Engineer: The target is a DUF6883 domain-containing protein from Chloroflexota: MRIIGEVVIPPDKLSRYLLVWRPKSDKSQFLAQAGFTTQNTTDLDRALRRLVIENDAIPDRRDEYGQFVQIEGLLTGPSATLHVVIVWIRPANDARFRFVTLKPAR

The starting design is a 71-residue minibinder: DEEEELEFFIDLVEYTEDLAEDMGIYMSMSDIQYAASYLLKLYEKDRISRPRIVRLMRRYIRRNYGQYLIQ

The two are predicted to dock like this:
């Protein structure tokens, strides 16, 4: 299916989680390969929204919290393109999909 | 509050994925979602502390998915 409409990407997920280096399960070095840093979080926000528009969402598990979907696609940054899987949830009481996490494809 | 519970659930999903990766154990996203839901219910029912949630999640992953350790 294709997600239509605006998605919710909490800014703190970008600035405090994805782009901040961590000693374990770090995503920031992966994202830095494409040029995403804490200095250009709006570029990451825009790239994530573009990925949603360009790719199909594959339904996953549904429970009392909502419907999970996964979107596999290309995340294009300032200096390179990454192959990723993005996880989204549509909460039971909201029409909008909300960003959950991202990981490298494969 | 439903919004606060949803946000905590999403954080638990994120944490569960990170923990499985740190342990070198494969879990599908559906497995991660289920594990997070299970732990959230224990947190709410038994009012367990955050350090205990971490220990319980690590034990849960090892016991239920340890056979999928990535070599």
């Amino acid at each position: 299916m294709r997600i239509i409409g605006e998605v919710v990407i909490p800014p703190d997920k970008l600035s405090r989680y994805l782009l901040v280096w961590r000693p374990k399960s770090d995503k920031s070095q992966f994202l830095a390969q494409a040029g995403f840093t804490t200095q250009n979080t709006t570029d990451l926000d825009r790239a994530l929204r573009r990925l949603v528009i360009e790719n199909d969402a594959i339904p996953d598990r549904r429970d009392e919290y909502g419907q999970f979907v996964q979107i596999e696609g290309l995340l294009t940054g300032p200096s390179a393109t990454l192959h990723v899987v993005i996880v989204w949830i549509r909460p039971a009481n909201d029409a909008r999909f909300r960003f959950v996490t991202l990981k490298p494809a494969r | 509050d439903e919004e606060e519970e949803l946000e905590f659930f999403i954080d638990l999903v994120e944490y569960t994925e990170d923990l499985a990766e740190d342990m070198g154990i494969y879990m599908s996203m559906s497995d991660i979602q289920y594990a997070a839901s299970y732990l959230l219910k224990l947190y709410e029912k038994d009012r367990i502390s955050r350090p205990r949630i971490v220990r319980l999640m690590r034990r849960y992953i090892r016991r239920n998915y340890g056979q999928y350790l990535i070599q």

How does it sit?

Analyst: Its first helix lays L6, F9, I10 and V13 against a patch formed by target Y65, F68, I89, P91 and V100, while acidic residues pair with target K13, R22 and R98. The second helix reaches target R61, E64, Y65 and V87. Every structure and binding effect here is computed, with no binder made or assayed.

Engineer: What does E5P/I10Q do in the first helix?

Analyst: It is predicted to diminish binding sharply, and no reliable pose emerges. In the starting design, E5 hydrogen-bonds to target Y65, and I10 rests on target I89, R98 and V100. Proline may distort the helix, and glutamine may be too polar, but their effects cannot be separated.

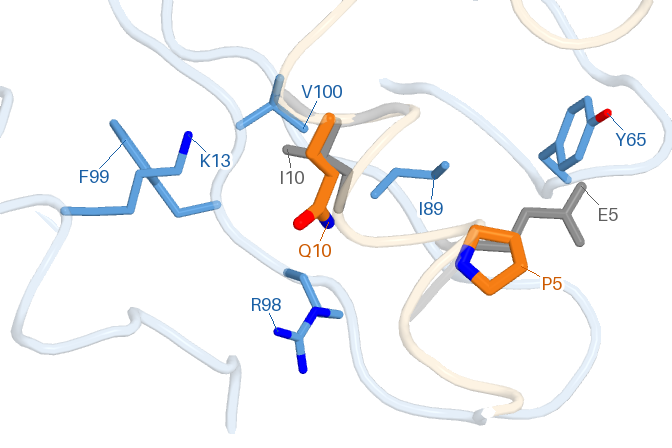
E5P/I10Q near target Y65, I89, R98 and V100, with old side chains gray, new ones orange and target residues blue. These views use one predicted model apiece and draw its polar contacts as dashes; the discussion ignores those that don't recur across predictions.

Engineer: And E14Q/D22E, further along that helix?

Analyst: This pair is predicted to boost binding and becomes the template, the design that further substitutions build on. Position 14 stays against target Y17 but trades a salt bridge with target K13 for a hydrogen bond to the backbone of target V100. Binder E7 picks up that lysine. The longer E22 gives up hydrogen bonds to target S25 and pairs with target K24.

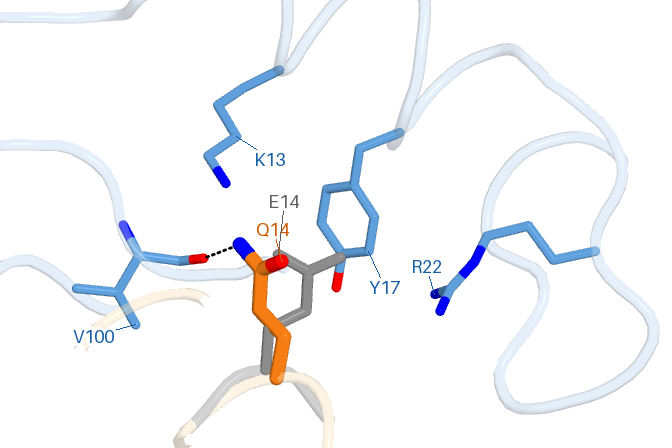
E14Q with target K13, Y17, R22 and V100.

Engineer: What about E3K, near the N-terminus?

Analyst: The prediction is diminished binding. E3 forms a salt bridge with target R98, whereas lysine, sharing the arginine's charge, finds no lasting partner.

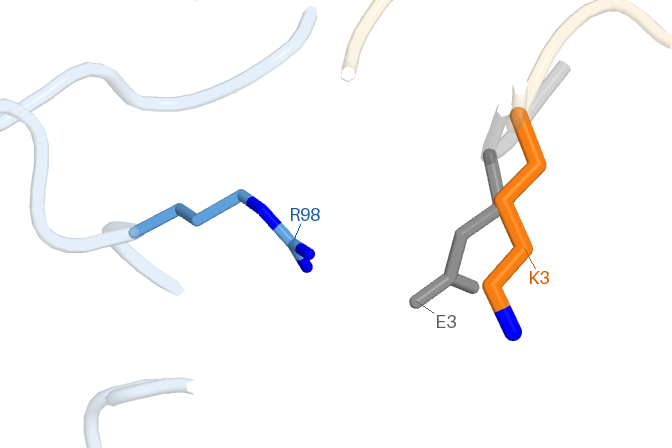
E3K with target R98.

Engineer: Suppose Q14E restores the original glutamate.

Analyst: That is expected to diminish binding. The salt bridge to target K13 returns, but the backbone hydrogen bond to target V100 goes, as does binder E7's pairing with that lysine. Since E22 stays, this isolates a benefit of Q14, plausibly because an amide can donate a hydrogen bond and a carboxylate cannot.

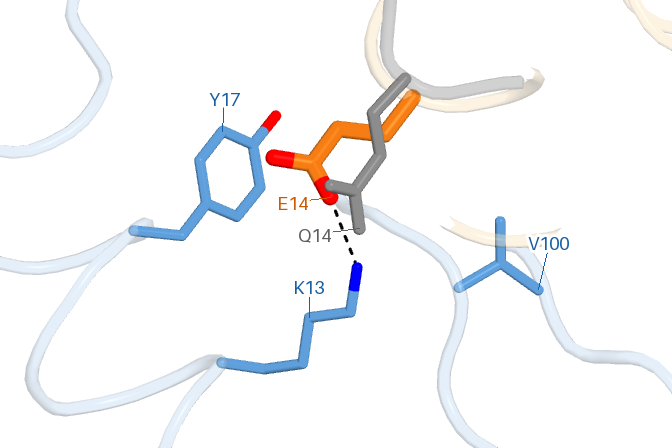
Q14E with target K13, Y17 and V100.

Engineer: How does E21L/Q33H/K41H fare across the first two helices?

Analyst: Together they diminish predicted binding. Position 21 loses its hydrogen bond to target S25, position 33 its hydrogen bond to target D60, and position 41 its salt bridge with target E64. H33 still lies against target R61 and F68. Any of those polar losses could matter.

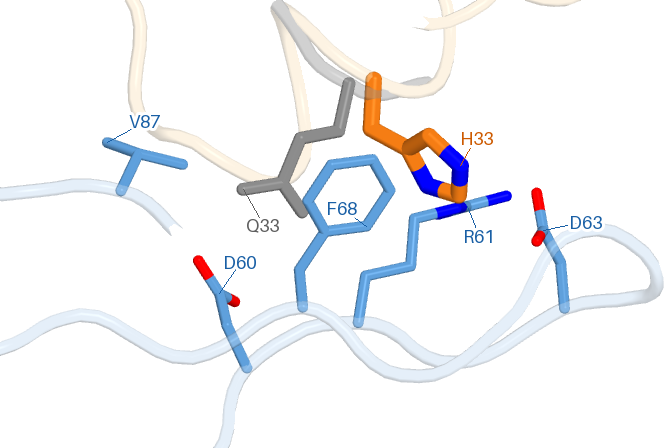
Q33H with target D60, R61 and F68.

Engineer: What happens with an aromatic ring, L6F?

Analyst: Binding is predicted to diminish. Leucine touches target P91 and R98; phenylalanine keeps P91 but otherwise lies against target Y65 and I89. Binder E3 and E7 lose their salt bridges, suggesting that the bulky ring unsettles this end of the helix.

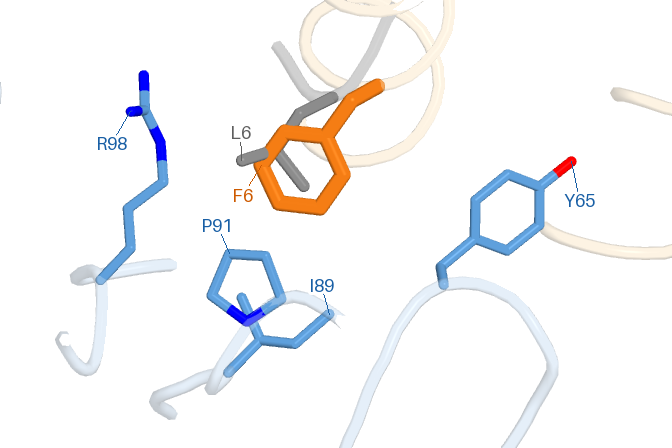
L6F with target Y65, I89, P91 and R98.

Engineer: And I10E/S37K, adding charges to the first and second helices?

Analyst: Predicted binding diminishes, and the pose is too uncertain to interpret. In the template, I10 sits on target R98 and V100, and S37 on target Y65. Burying either new charge could be costly.

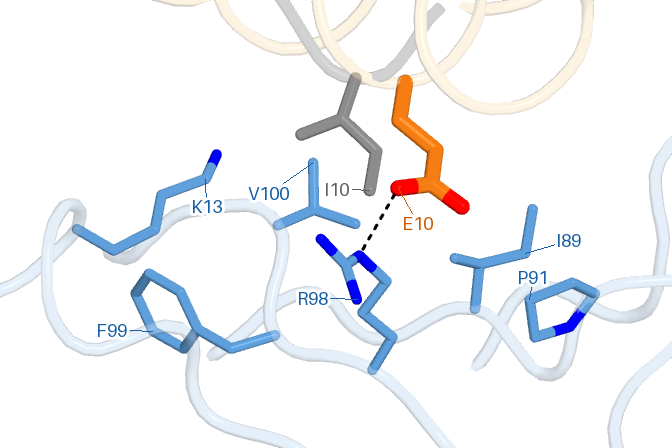
I10E with target I89, R98 and V100.

Engineer: What does E44R do in the second helix?

Analyst: It leaves predicted binding about the same. Glutamate only grazes target Y65, while arginine hydrogen-bonds to it and pairs with target E64. Salt bridges at an interface's edge compete with water, which may be why the template stands.

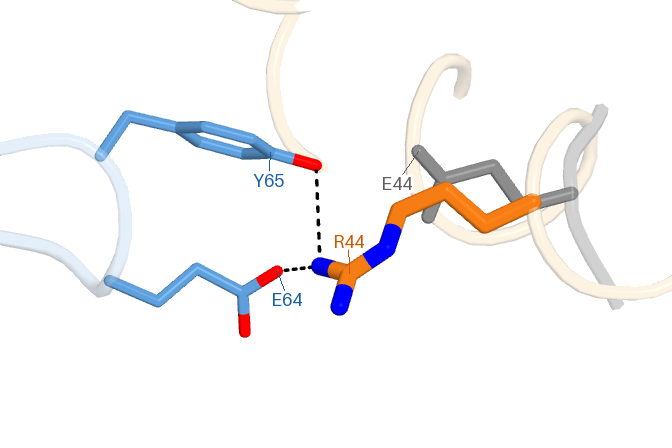
E44R with target E64 and Y65.

Engineer: How about V13I, in the middle of the first helix?

Analyst: This is predicted to boost binding, and it joins the template. Valine touches target V100; isoleucine keeps that contact and also reaches target F68. The extra carbon probably fills spare hydrophobic space.

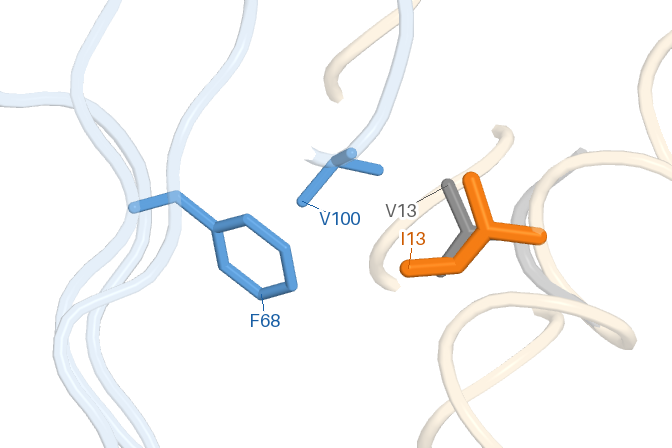
V13I with target F68 and V100.

Engineer: And M29R in the second helix?

Analyst: It greatly diminishes predicted binding. Methionine nestles against target V87 and T101. Arginine retains V87 but brings positive charge close to target K103, so repulsion is a likely cause.

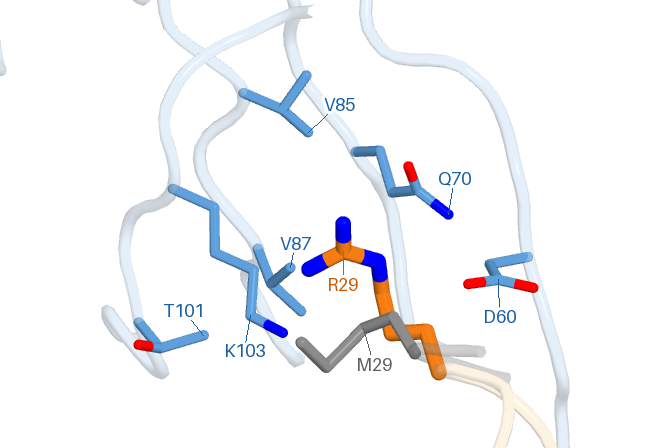
M29R with target V87, T101 and K103.

Engineer: What about swapping isomers with I10L?

Analyst: Binding is predicted to diminish steeply. Leucine keeps target V100 but loses target R98, and binder E7 and D11 both let go of target K13. Hydrophobicity alone seems insufficient here: isoleucine's branching near the backbone may be what fits.

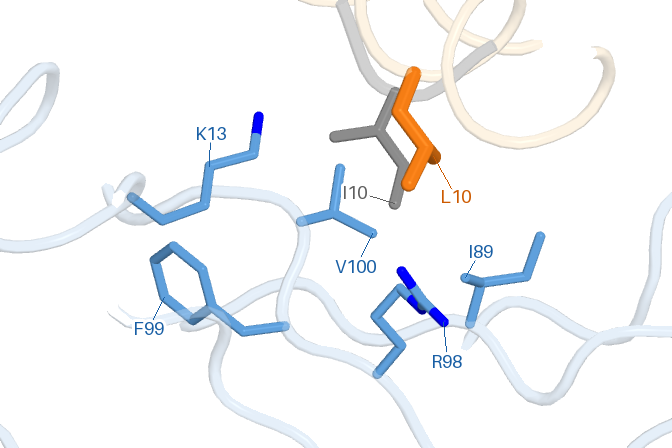
I10L with target K13, R98 and V100.

Engineer: What follows from E17R in the first helix?

Analyst: The substitution is expected to diminish binding severely, with no dependable pose. The template's E17 touches target S25 and pairs with target K27. Arginine would presumably face repulsion from that lysine and from target K103.

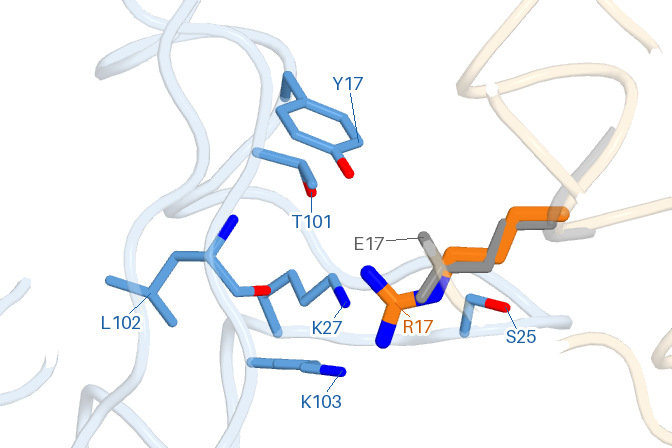
E17R, overlaid on the template's pose, with target S25, K27 and K103.

Engineer: And F9L, earlier in that helix?

Analyst: It boosts predicted binding and is carried forward. Phenylalanine touches target Y65, F68 and I89, while leucine keeps only Y65. However, binder L6 now reaches target I89, E5 settles on target Y65, and S30 hydrogen-bonds to target D60. A smaller side chain may let its neighbours seat better.

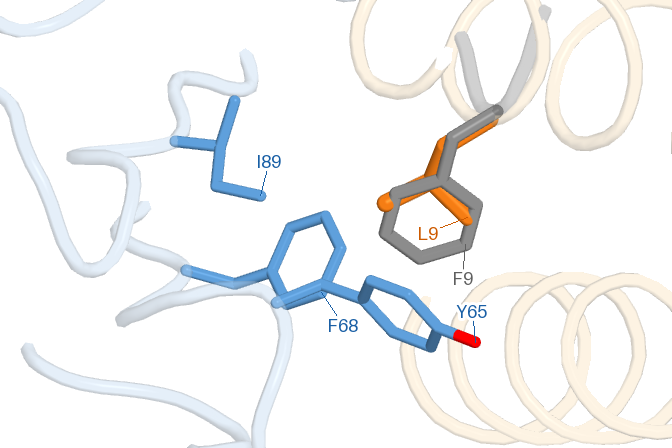
F9L with target Y65, F68 and I89.

Engineer: How does D18Q/Q33T/Y34E do?

Analyst: The trio is predicted to boost binding, giving a new template. In the first helix, Q18 hydrogen-bonds to target R22 where aspartate formed a salt bridge, and drops the bond to target S25. In the second, T33 stays on target F68 and hydrogen-bonds to target R61 instead of D60. E34 lies against that arginine as tyrosine did, now with a complementary charge. No single substitution can take the credit.

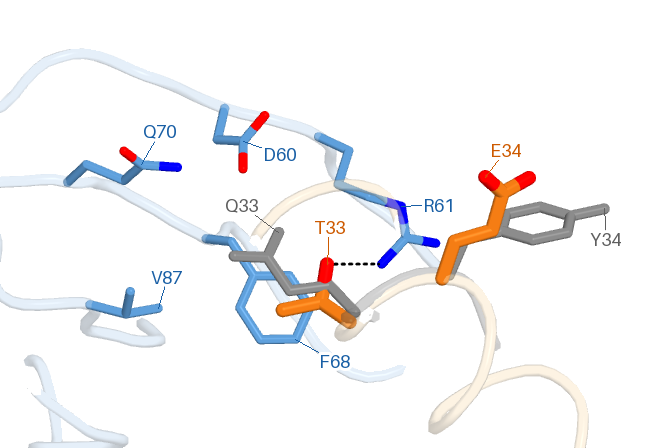
Q33T/Y34E with target D60, R61 and F68.

Engineer: What about L9M?

Analyst: Methionine is expected to diminish binding. It keeps target Y65 and extends to target F68, while binder T33 loses a hydrogen bond to target R61. Phenylalanine also reached F68, so compact leucine may simply crowd that area less.

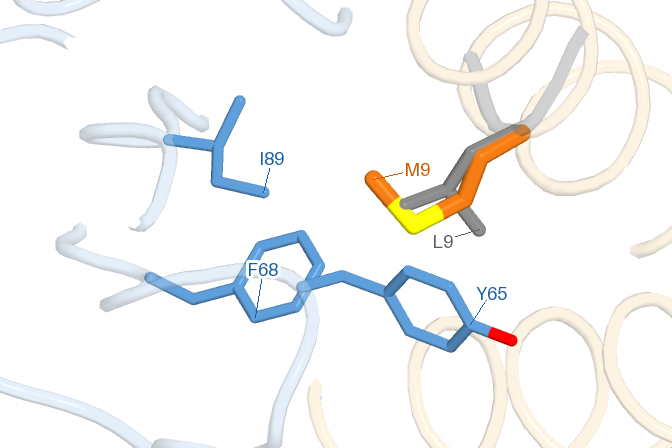
L9M with target Y65, F68 and I89.

Engineer: And L6I/K41R/R59E, with a substitution in each helix?

Analyst: Predicted binding hardly moves. I6 keeps target P91 but exchanges target I89 and R98 for Y65. R41 preserves lysine's salt bridge with target E64 and adds a backbone hydrogen bond with target Y65. Position 59, in the third helix, has no persistent target contact either way.

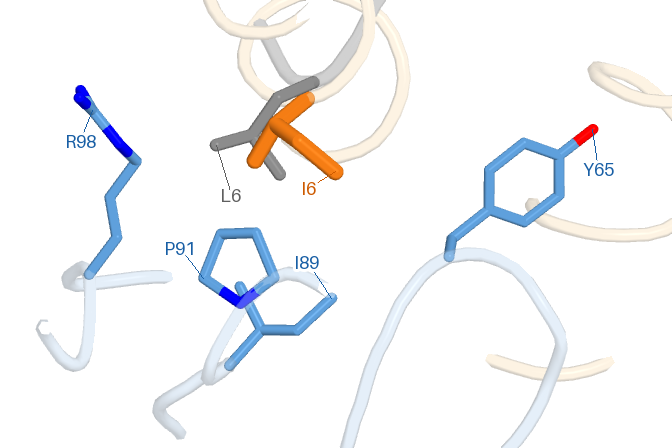
L6I with target Y65, I89, P91 and R98.

Engineer: What comes of E5Q/E7N/K41R?

Analyst: No real change in binding is predicted. Q5 lies on target Y65 as glutamate did, and N7 turns a salt bridge with target R98 into a hydrogen bond. R41 still pairs with target E64, though it nears the positive target R61. Similar partners probably make for a similar result.

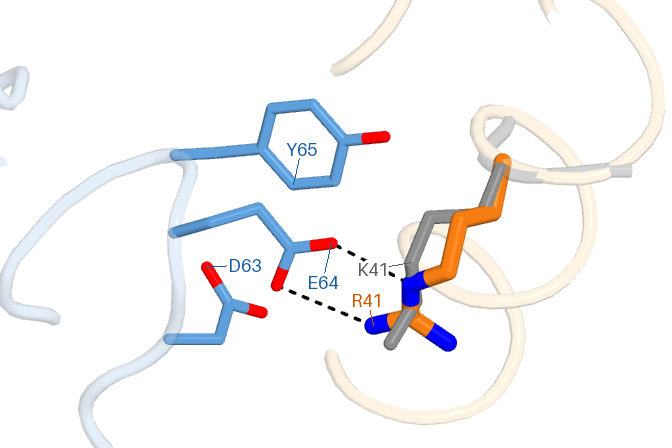
K41R with target D63, E64 and Y65.

Engineer: And L6I/K41R by themselves?

Analyst: Predicted binding stays level, so the template is kept. I6 loses target R98 but touches target Y65, I89 and P91, and R41 again holds target E64. The pair appears tolerated, and R59E seems to have made little difference.

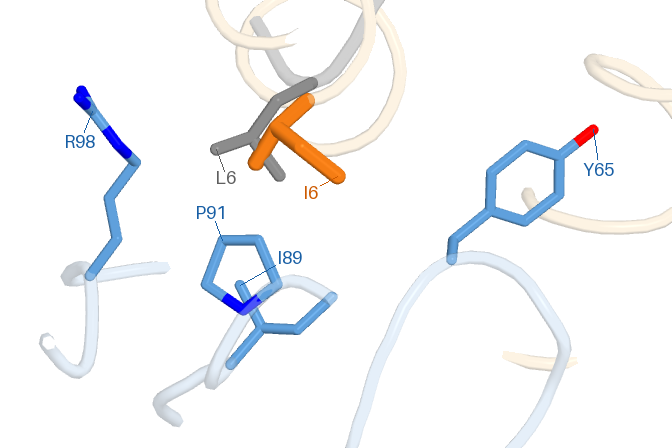
L6I with target Y65, I89, P91 and R98.

Engineer: What does Y38K do in the second helix?

Analyst: It leaves predicted binding essentially unchanged and is not adopted. Neither side chain makes sustained contact with the target, which probably explains the indifference.

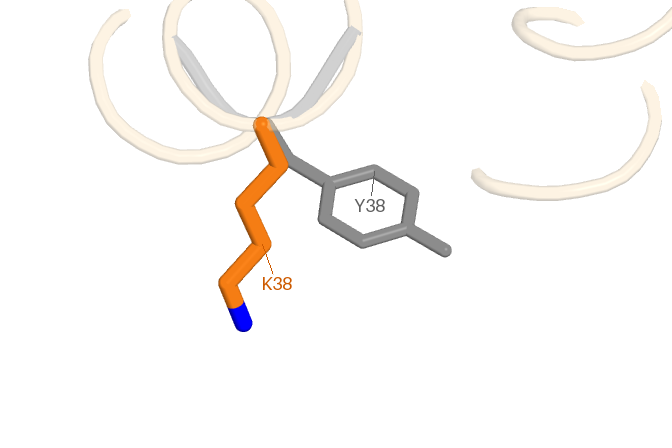
Y38K, with no target residue close enough to draw.

Engineer: Which design comes out best overall?

Analyst: The template carrying F9L/V13I/E14Q/D18Q/D22E/Q33T/Y34E, predicted to bind far better than the start, with a confidently modelled interface: DEEEELEFLIDLIQYTEQLAEEMGIYMSMSDITEAASYLLKLYEKDRISRPRIVRLMRRYIRRNYGQYLIQ

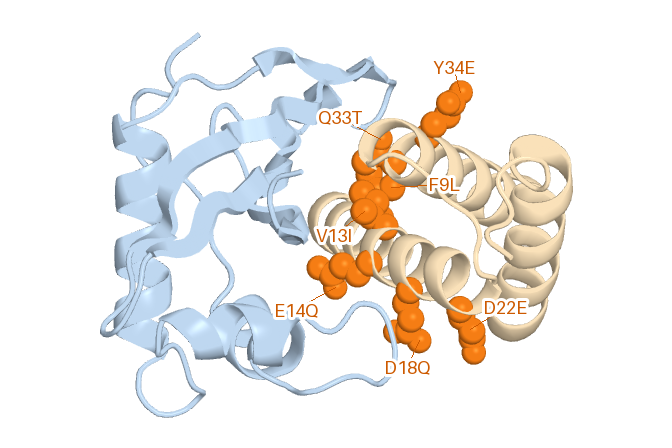
The final complex, with the target pale blue, the binder pale orange and side chains that differ from the start as orange spheres.

Engineer: So what does this target want from a binder?

Analyst: The predictions favor a well-fitted aliphatic face on the first helix: leucine at 6 against target I89 and P91, leucine at 9 on target Y65, and isoleucines at 10 and 13 over target V100. Around it, they favor glutamine at 14 for the target backbone, and glutamates at 3 and 17 facing target R98 and K27. On the second helix, they favor methionine at 29 on target V87. T33 and E34 beside target R61, and a positive residue at 41 for target E64, also fit, though these are only assessed in combinations.

The predictions argue against aromatic bulk at 6 or 9, replacing I10 even with leucine, and positive charge at 3, 17 or 29. Extra contacts alone do not ensure better predicted binding; shape and charge have to suit the site.